The starting design is an 85-residue minibinder that lays its third and fourth helices against coenzyme PQQ synthesis protein D from Intestinibacter bartlettii, or possibly one domain of it.

Target: MWFNVIMKIKSGYIFRNIADQPMVIPVSDRIADFNGIISLNEAGAFLWRLLEPGAERDELISALLGEYDLSRTDAEKDVDDFIKILSERNVLENQ

Starting design: NKEIAKKIKEKILELLKDKNKEEQKEILLKLLKDDDITQKEFKIVMQIYYKVFGDDVDEETEKVIQKKARYFKKKAKEKQKKQNQ

Predicted starting complex, target first:
Amino acid sequence: MWFNVIMKIKSGYIFRNIADQPMVIPVSDRIADFNGIISLNEAGAFLWRLLEPGAERDELISALLGEYDLSRTDAEKDVDDFIKILSERNVLENQ
Amino acid sequence: NKEIAKKIKEKILELLKDKNKEEQKEILLKLLKDDDITQKEFKIVMQIYYKVFGDDVDEETEKVIQKKARYFKKKAKEKQKKQNQ
């Protein structure tokens, strides 16, 4: 089940704030063949930093609820939408 | 266009071929400082810089990147405002 899986960002990405815009810059040769720089909003940057060492879905939801004034339903949707985008971009390690 | 971006990337990598890291930094910094650099070229040069140097970030180069990024962000805001009028 997805909610028990530890999700982790692949190696080969650098996180930077550039002109007050959180950005993820692919820096490995393999990743450079896929996509360019990924711009994140504030919540996306928050979730990205949690995923760098690895996190479960429920950990991400709990962190959003603790950081932002959101309903649980909205936090679940935001996490699931973010994970979907990352999965489509092939930035998550296969566990 | 992906084909144009690929050709720009290849041209820049050819400039860096057989150069040591100090020479590569000087070439990349010169490109970033070019007043005629396009936004597309800037993003490609910036990505190559971080690919070569990773977390070993040169303070001078980082300042140039931040300044140029602010310029393009301001230019994009001005274009959007003009189109909305």
């Amino acid at each position: 089940m997805w909610f028990n899986v530890i999700m982790k960002i692949k190696s080969g990405y650098i996180f930077r704030n550039i002109a007050d815009q959180p950005m993820v810059i692919p820096v490995s040769d393999r990743i450079a063949d896929f996509n360019g720089i990924i711009s994140l909003n504030e919540a996306g940057a928050f979730l990205w930093r949690l995923l760098e060492p690895g996190a479960e879905r429920d950990e991400l939801i709990s962190a959003l609820l603790g950081e932002y004034d959101l309903s649980r339903t909205d936090a679940e949707k935001d996490v699931d939408d973010f994970i979907k985008i990352l999965s489509e971009r092939n930035v998550l390690e296969n566990q | 266009n992906k084909e144009i971006a690929k050709k720009i990337k290849e041209k820049i990598l050819e400039l860096l071929k057989d150069k040591n890291k100090e020479e590569q930094k000087e070439i990349l910094l010169k490109l970033l400082k070019d007043d005629d650099i396009t936004q597309k070229e800037f993003k490609i040069v910036m990505q190559i810089y971080y690919k070569v140097f990773g977390d070993d970030v040169d303070e001078e180069t980082e300042k140039v990147i931040q300044k140029k990024a602010r310029y393009f962000k301001k230019k994009a805001k001005e274009k959007q405002k003009k189109q909305n009028q």

On helix 3, M46 touches target I18, Q47 and Y50 meet target I25, and K51 pairs with target D29. D55, in the following loop, pairs with target R16. Helix 4 runs along target N17 to A19, with Q66 and K73 hydrogen bonding to the backbone.

Every structure and binding effect here is a computer prediction, not a measurement. Each mutant is built on and compared with the baseline, the best design so far. Residues belong to the binder unless marked as the target's.

## Mutant 1

K51 lies against target V27 and forms a salt bridge with target D29, while I65 touches target I18. If we make K51→V and I65→Q, do we lose affinity?

Result: Yes, predicted affinity falls. The mutant has no reliable placement on the target. Removing a charge pair and making a hydrophobic contact polar could each contribute.

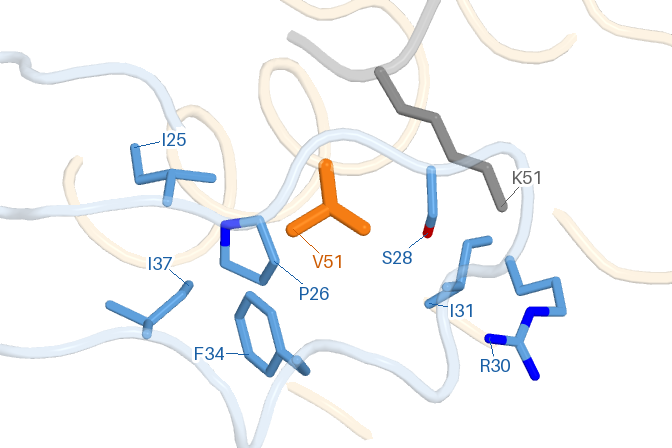
K51→V near target P26, S28 and I31, with the old side chain gray, the new one orange and the target's residues blue. These views use one predicted model apiece and draw its polar contacts as dashes; the text goes by what most predictions agree on, which may be fewer bonds.

## Mutant 2

K9, on helix 1, grazes target A32, and Y50 rests on target R16 and I25. Do K9→Y and Y50→F improve complementarity?

Result: Yes, predicted binding improves, and both mutations join the baseline. F50 keeps those contacts and adds target I14, while Y9 finds no steady partner. Nearby, K43 gains target I37, and D55 gains target I14 and a backbone hydrogen bond to target R16. Dropping the hydroxyl may suit a patch rich in isoleucine, though neither mutation is tested alone.

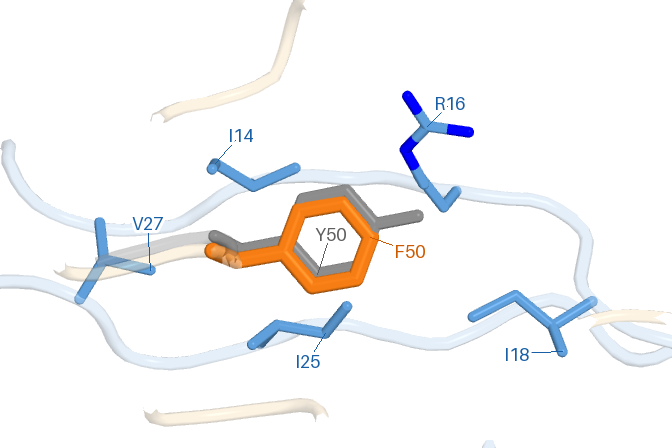
Y50→F among target I14, R16 and I25.

## Mutant 3

K51 still pairs with target D29, and D55 with target R16. Were the binder to carry K51→S and D55→S, how would it fare?

Result: Likely better than the baseline, so both are kept. Two salt bridges go, but S51 hydrogen bonds to the backbone of target S28, and S55 lies against target I14 and R16, retaining the backbone bond. On helix 1, K2 gains target F34 and N35, and Y9 gains target I31. Smaller side chains may let the binder settle closer.

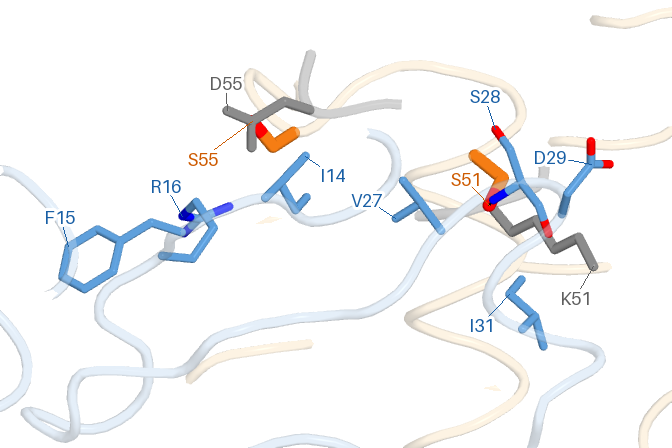
K51→S and D55→S beside target I14, R16, S28 and D29.

## Mutant 4

S51 hydrogen bonds to the backbone of target S28. If we make S51→L, do we lose affinity?

Result: Yes, predicted affinity falls sharply. Leucine touches target V27 and S28 but cannot make the bond. K2 loses its contacts and Q47 leaves target I31, suggesting that the added bulk displaces the binder.

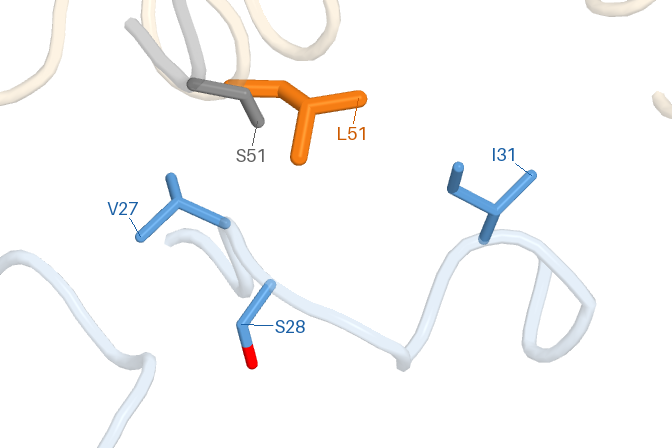
S51→L beside target V27, S28 and I31.

## Mutant 5

K2 rests on target F34 and hydrogen bonds to target N35. A69, on helix 4, just brushes target I18 and A19. Do K2→E and A69→R improve complementarity?

Result: No, predicted binding is much worse, with no dependable docked arrangement. Glutamate might be repelled by target D33, or arginine might crowd helix 4's contacts.

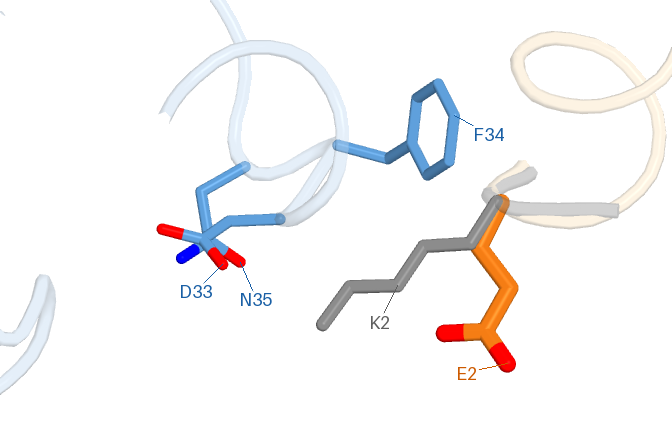
K2→E, overlaid on the baseline pose, near target D33, F34 and N35.

## Mutant 6

S51 and K73 hydrogen bond to the target backbone at S28 and A19, respectively. With S51→P and K73→R, how would the binder fare?

Result: Likely far worse than the baseline. No trustworthy complex emerges. Proline lacks serine's hydroxyl and can distort a helix, making it a plausible cause, although arginine's part is unresolved.

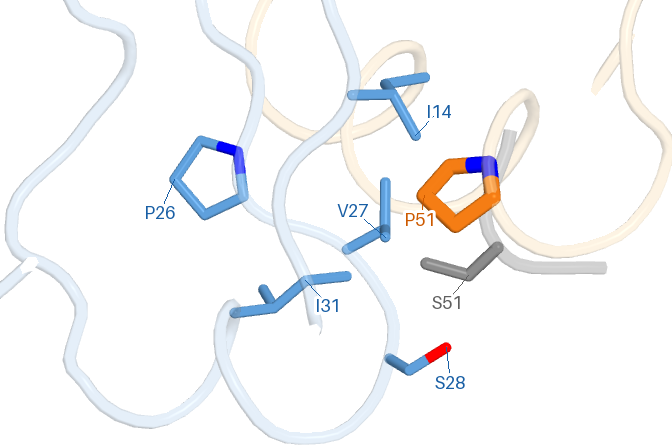
S51→P, overlaid on the baseline pose, near target P26, V27 and S28.

## Mutant 7

M46 sits against target I18, and I48 skims target I31. If we make M46→W and I48→Y, do we lose affinity?

Result: Yes, a large loss is predicted. W46 spreads over target I18, M23 and I25, Y48 has no stable contact, and S51 gains hydrogen bonds. However, K2 lets go and Q47 loses target I25. The larger rings may disturb the surrounding fit.

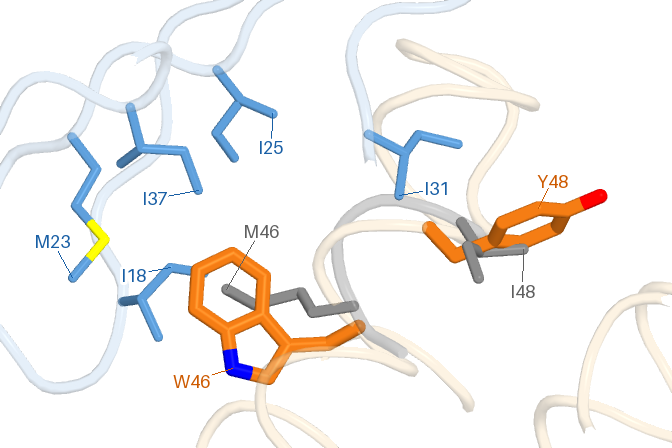
M46→W and I48→Y near target I18, M23, I25 and I31.

## Mutant 8

K2 and K6 both lean on target F34, and K2 bonds to target N35. Do K2→R and K6→N improve complementarity?

Result: No, predicted binding worsens. R2 only grazes target F34, N6 has no consistent partner, and A5 and Y9 lose that ring too. The lysines' long carbon chains may help seat helix 1 in a way that positive charge alone does not.

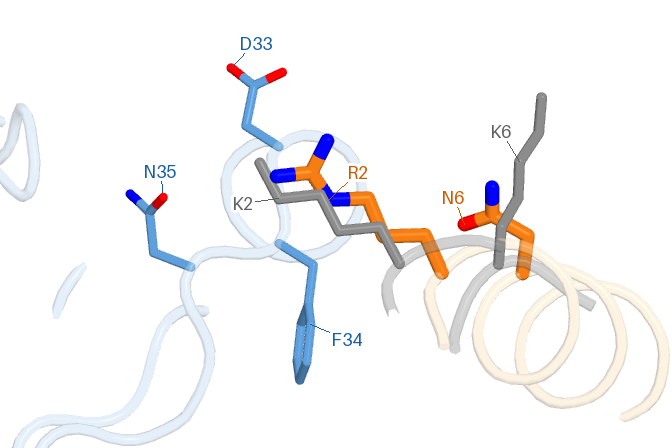
K2→R and K6→N near target D33, F34 and N35.

## Mutant 9

E62, on helix 4, forms a salt bridge with target R16. Were the binder to carry E62→R, how would it fare?

Result: Likely far worse than the baseline, and its position on the target becomes uncertain. Facing one arginine with another probably turns attraction into repulsion.

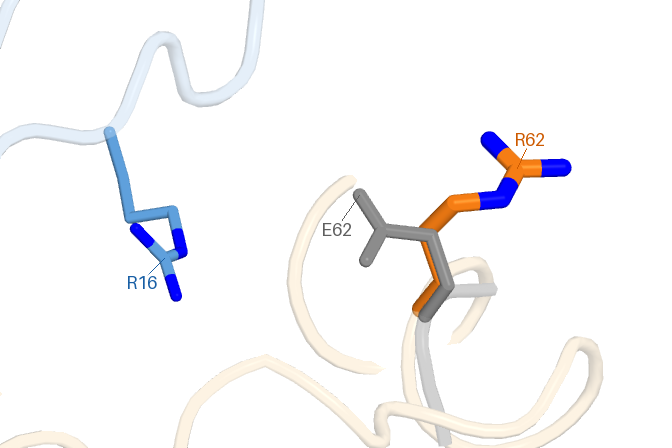
E62→R opposite target R16.

## Mutant 10

Q47 touches target I25, I31 and I37 and hydrogen bonds to the backbone of target P26. If we make Q47→I, do we lose affinity?

Result: Yes, modelled affinity falls. Isoleucine touches all four residues but cannot form the bond, and K2 and A5 slip off target F34. Even in these hydrophobic surroundings, the target backbone appears to want a polar partner.

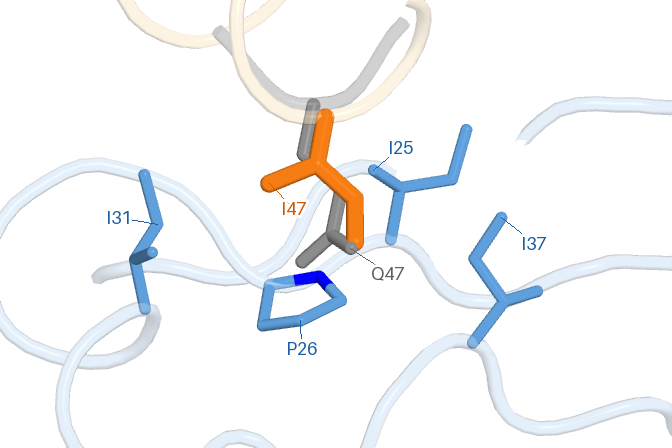
Q47→I among target I25, P26, I31 and I37.

## Mutant 11

M46 makes a hydrophobic contact with target I18. Does M46→R improve complementarity?

Result: No, predicted binding worsens greatly. Arginine still reaches target I18, but K2 detaches and K43 loses target I37. A bulky, charged group probably fits poorly among the target's isoleucines.

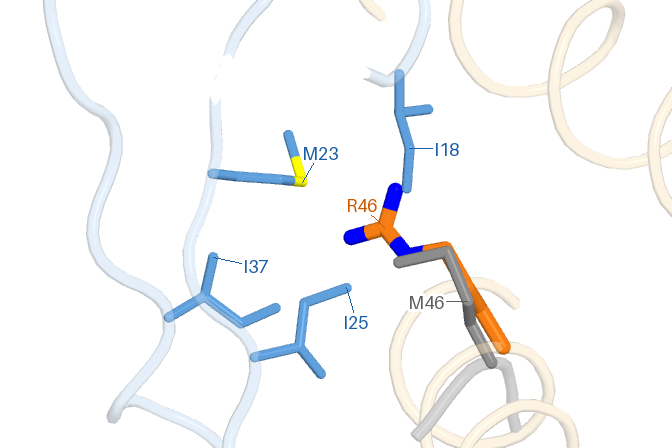
M46→R near target I18, M23, I25 and I37.

## Mutant 12

Q66 touches target I18 and hydrogen bonds to the backbone of target N17 and A19. With Q66→I, how would the binder fare?

Result: Likely far worse than the baseline. Isoleucine scarcely reaches target I18 and A19. Shorter and nonpolar, it gives up both the packing and the bonds that seem to anchor helix 4.

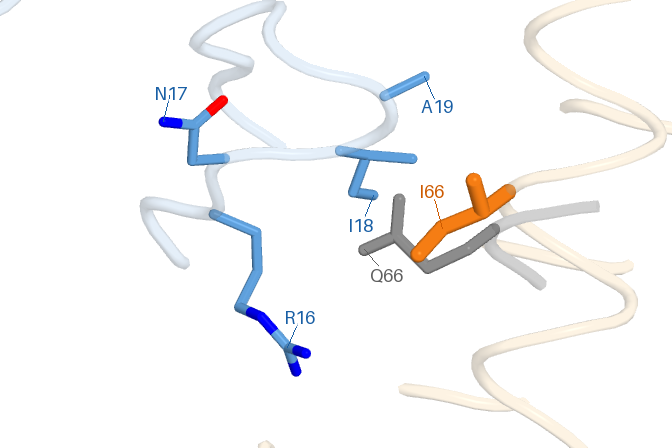
Q66→I beside target N17, I18 and A19.

## Mutant 13

S55 contacts target I14 and R16, and A69 lightly touches target I18 and A19. If we make S55→D and A69→G, do we lose affinity?

Result: No, predicted affinity is about the same, and the baseline stands. D55 restores the salt bridge with target R16, while G69 remains marginal. That bridge seems to add little, unless glycine offsets it.

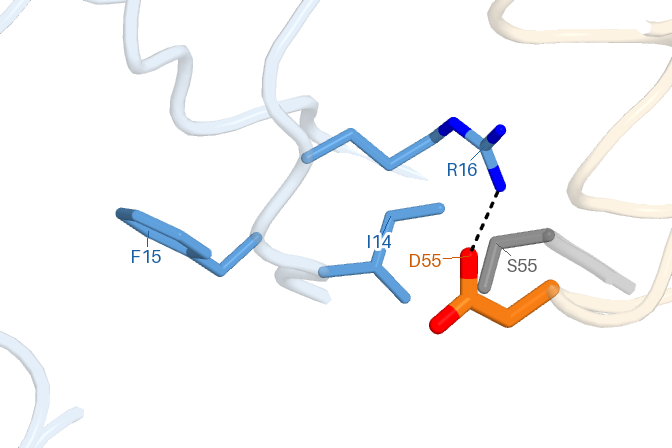
S55→D beside target I14, F15 and R16.

## Mutant 14

K43, on helix 3, rests against target I37. Does K43→H improve complementarity?

Result: Yes, predicted binding improves, and H43 enters the baseline. Histidine also rests on target I37, while F50 loses target I18 and Q66 loses its bond to target N17. These contacts do not explain the gain, though a compact, mostly neutral ring may suit isoleucine better than lysine does.

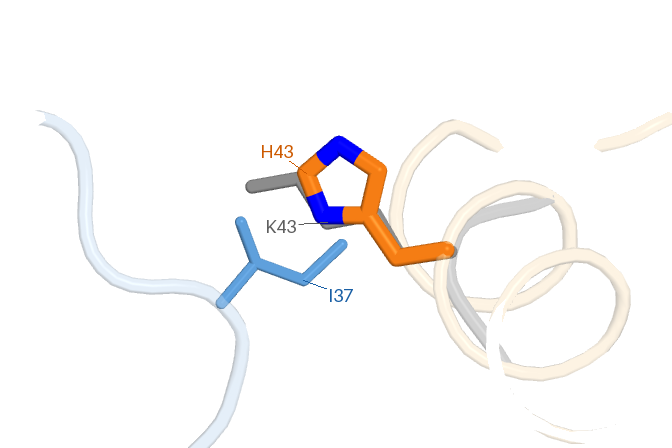
K43→H against target I37.

## Mutant 15

A5 touches target F34, and M46 touches target I18. Were the binder to carry A5→S and M46→L, how would it fare?

Result: Likely on par with the baseline, so neither is adopted. S5 keeps its contact, while L46 only brushes target I18 and I37. Both roughly preserve size, which may explain the tolerance.

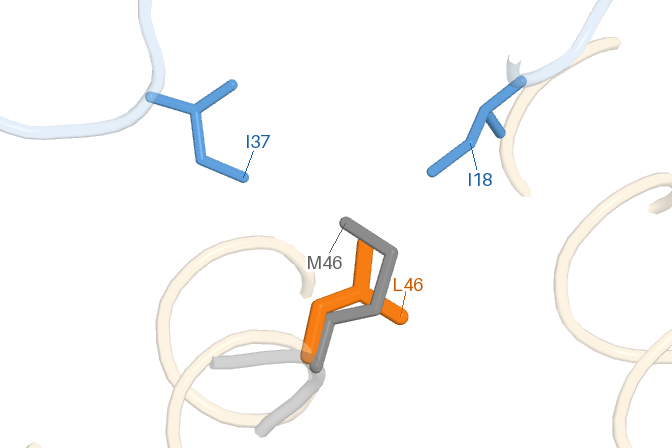
M46→L near target I18 and I37.

## Mutant 16

Q66 now touches target I18 and bonds to the backbone of target A19. If we make Q66→M, do we lose affinity?

Result: Yes, computed affinity falls. Methionine preserves the packing but not the hydrogen bond. Together with Q66→I, this suggests that glutamine's amide matters.

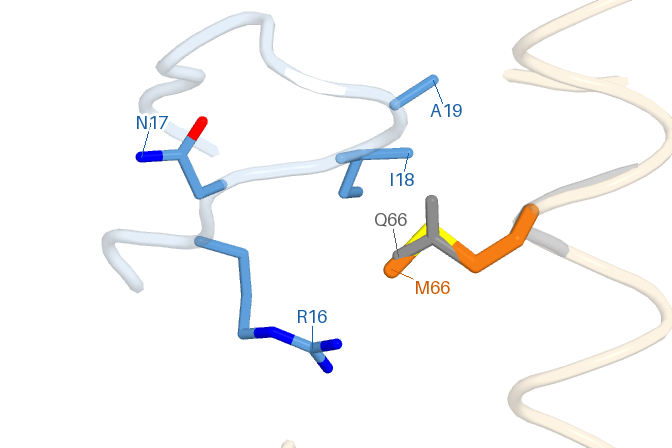
Q66→M beside target N17, I18 and A19.

## Mutant 17

M46 meets target I18, while S55 touches target I14 and R16 and makes a backbone bond to the latter. Do M46→L and S55→D improve complementarity?

Result: No, predicted binding is essentially unchanged, and neither is kept. L46 makes only light contact, and D55 trades the backbone bond for a salt bridge. With aspartate again tolerated, the gain in mutant 3 more plausibly came from K51→S.

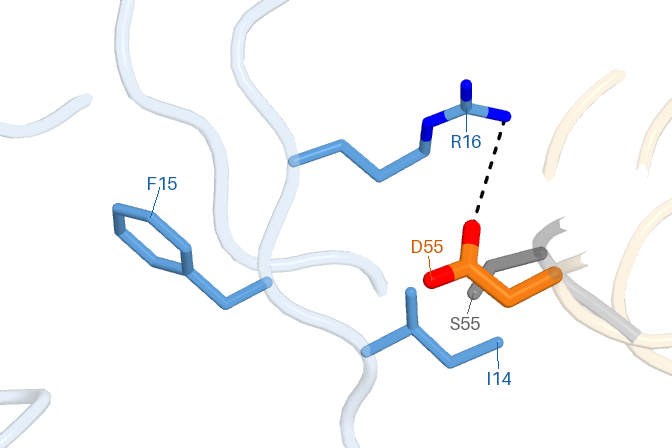
S55→D near target I14, F15 and R16.

## Mutant 18

M46 still lies against target I18. With M46→L alone, how would the binder fare?

Result: Likely level with the baseline, which keeps methionine. Leucine again skims target I18 and I37, so a medium hydrophobic side chain seems sufficient even without close packing.

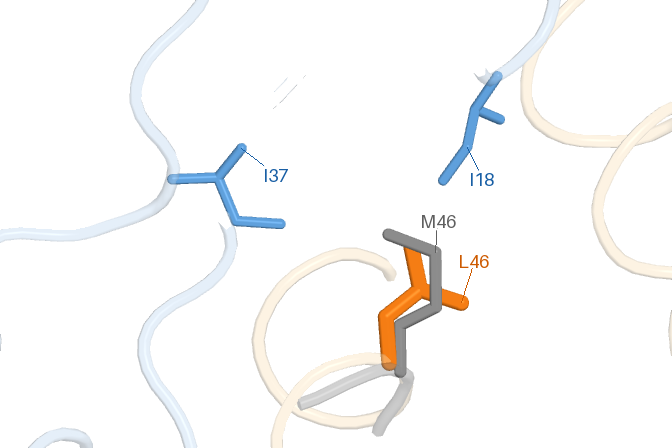
M46→L beside target I18 and I37.

## Mutant 19

A5 sits against target F34. If we make A5→S alone, do we lose affinity?

Result: No, predicted affinity holds about steady, and alanine stays. Serine keeps the contact, and its hydroxyl apparently neither helps nor hinders.

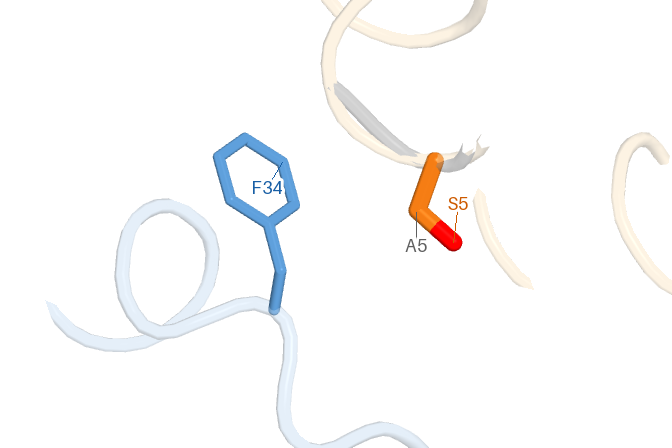
A5→S against target F34.

## What the target wants

The best design is mutant 14, carrying K9→Y, K43→H, Y50→F, K51→S and D55→S. It is predicted to bind far better than the start, with a confidently modelled interface.

Final design: NKEIAKKIYEKILELLKDKNKEEQKEILLKLLKDDDITQKEFHIVMQIYFSVFGSDVDEETEKVIQKKARYFKKKAKEKQKKQNQ

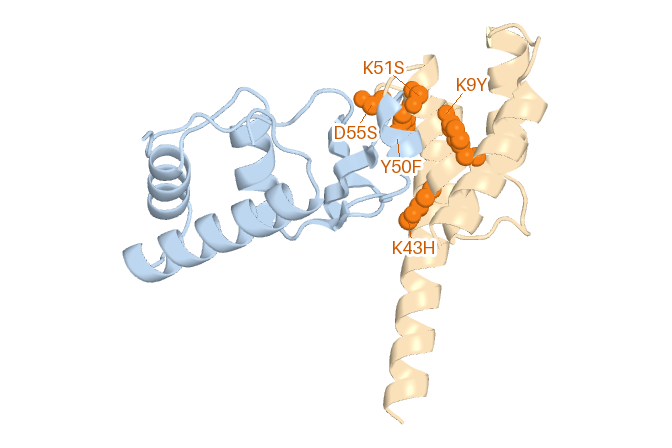
The final complex, with the target pale blue, the binder pale orange and the side chains that differ from the start as orange spheres.

The predictions favor moderate hydrophobic packing combined with hydrogen bonds to the target's backbone. For packing, the favored design places H43 on target I37, methionine or leucine at 46 near target I18, and F50 on target I14 and I25. The backbone bonds come from Q47 to target P26, the small S51 to target S28, and Q66 to target A19. Hydrophobic replacements at these three polar positions all lower predicted binding.

The predictions also favor an acidic residue at 62, facing target R16, whereas 55 accepts serine or aspartate. Helix 1 covers target F34 with K2, K6, Y9 and a small residue at 5, although the lysines and tyrosine are never changed singly.

The clearest things to avoid are arginine at 46 or 62, leucine at 51, and losing either glutamine's amide. Proline at 51, tryptophan at 46 and glutamate at 2 are also suspect, but each appears only alongside another mutation.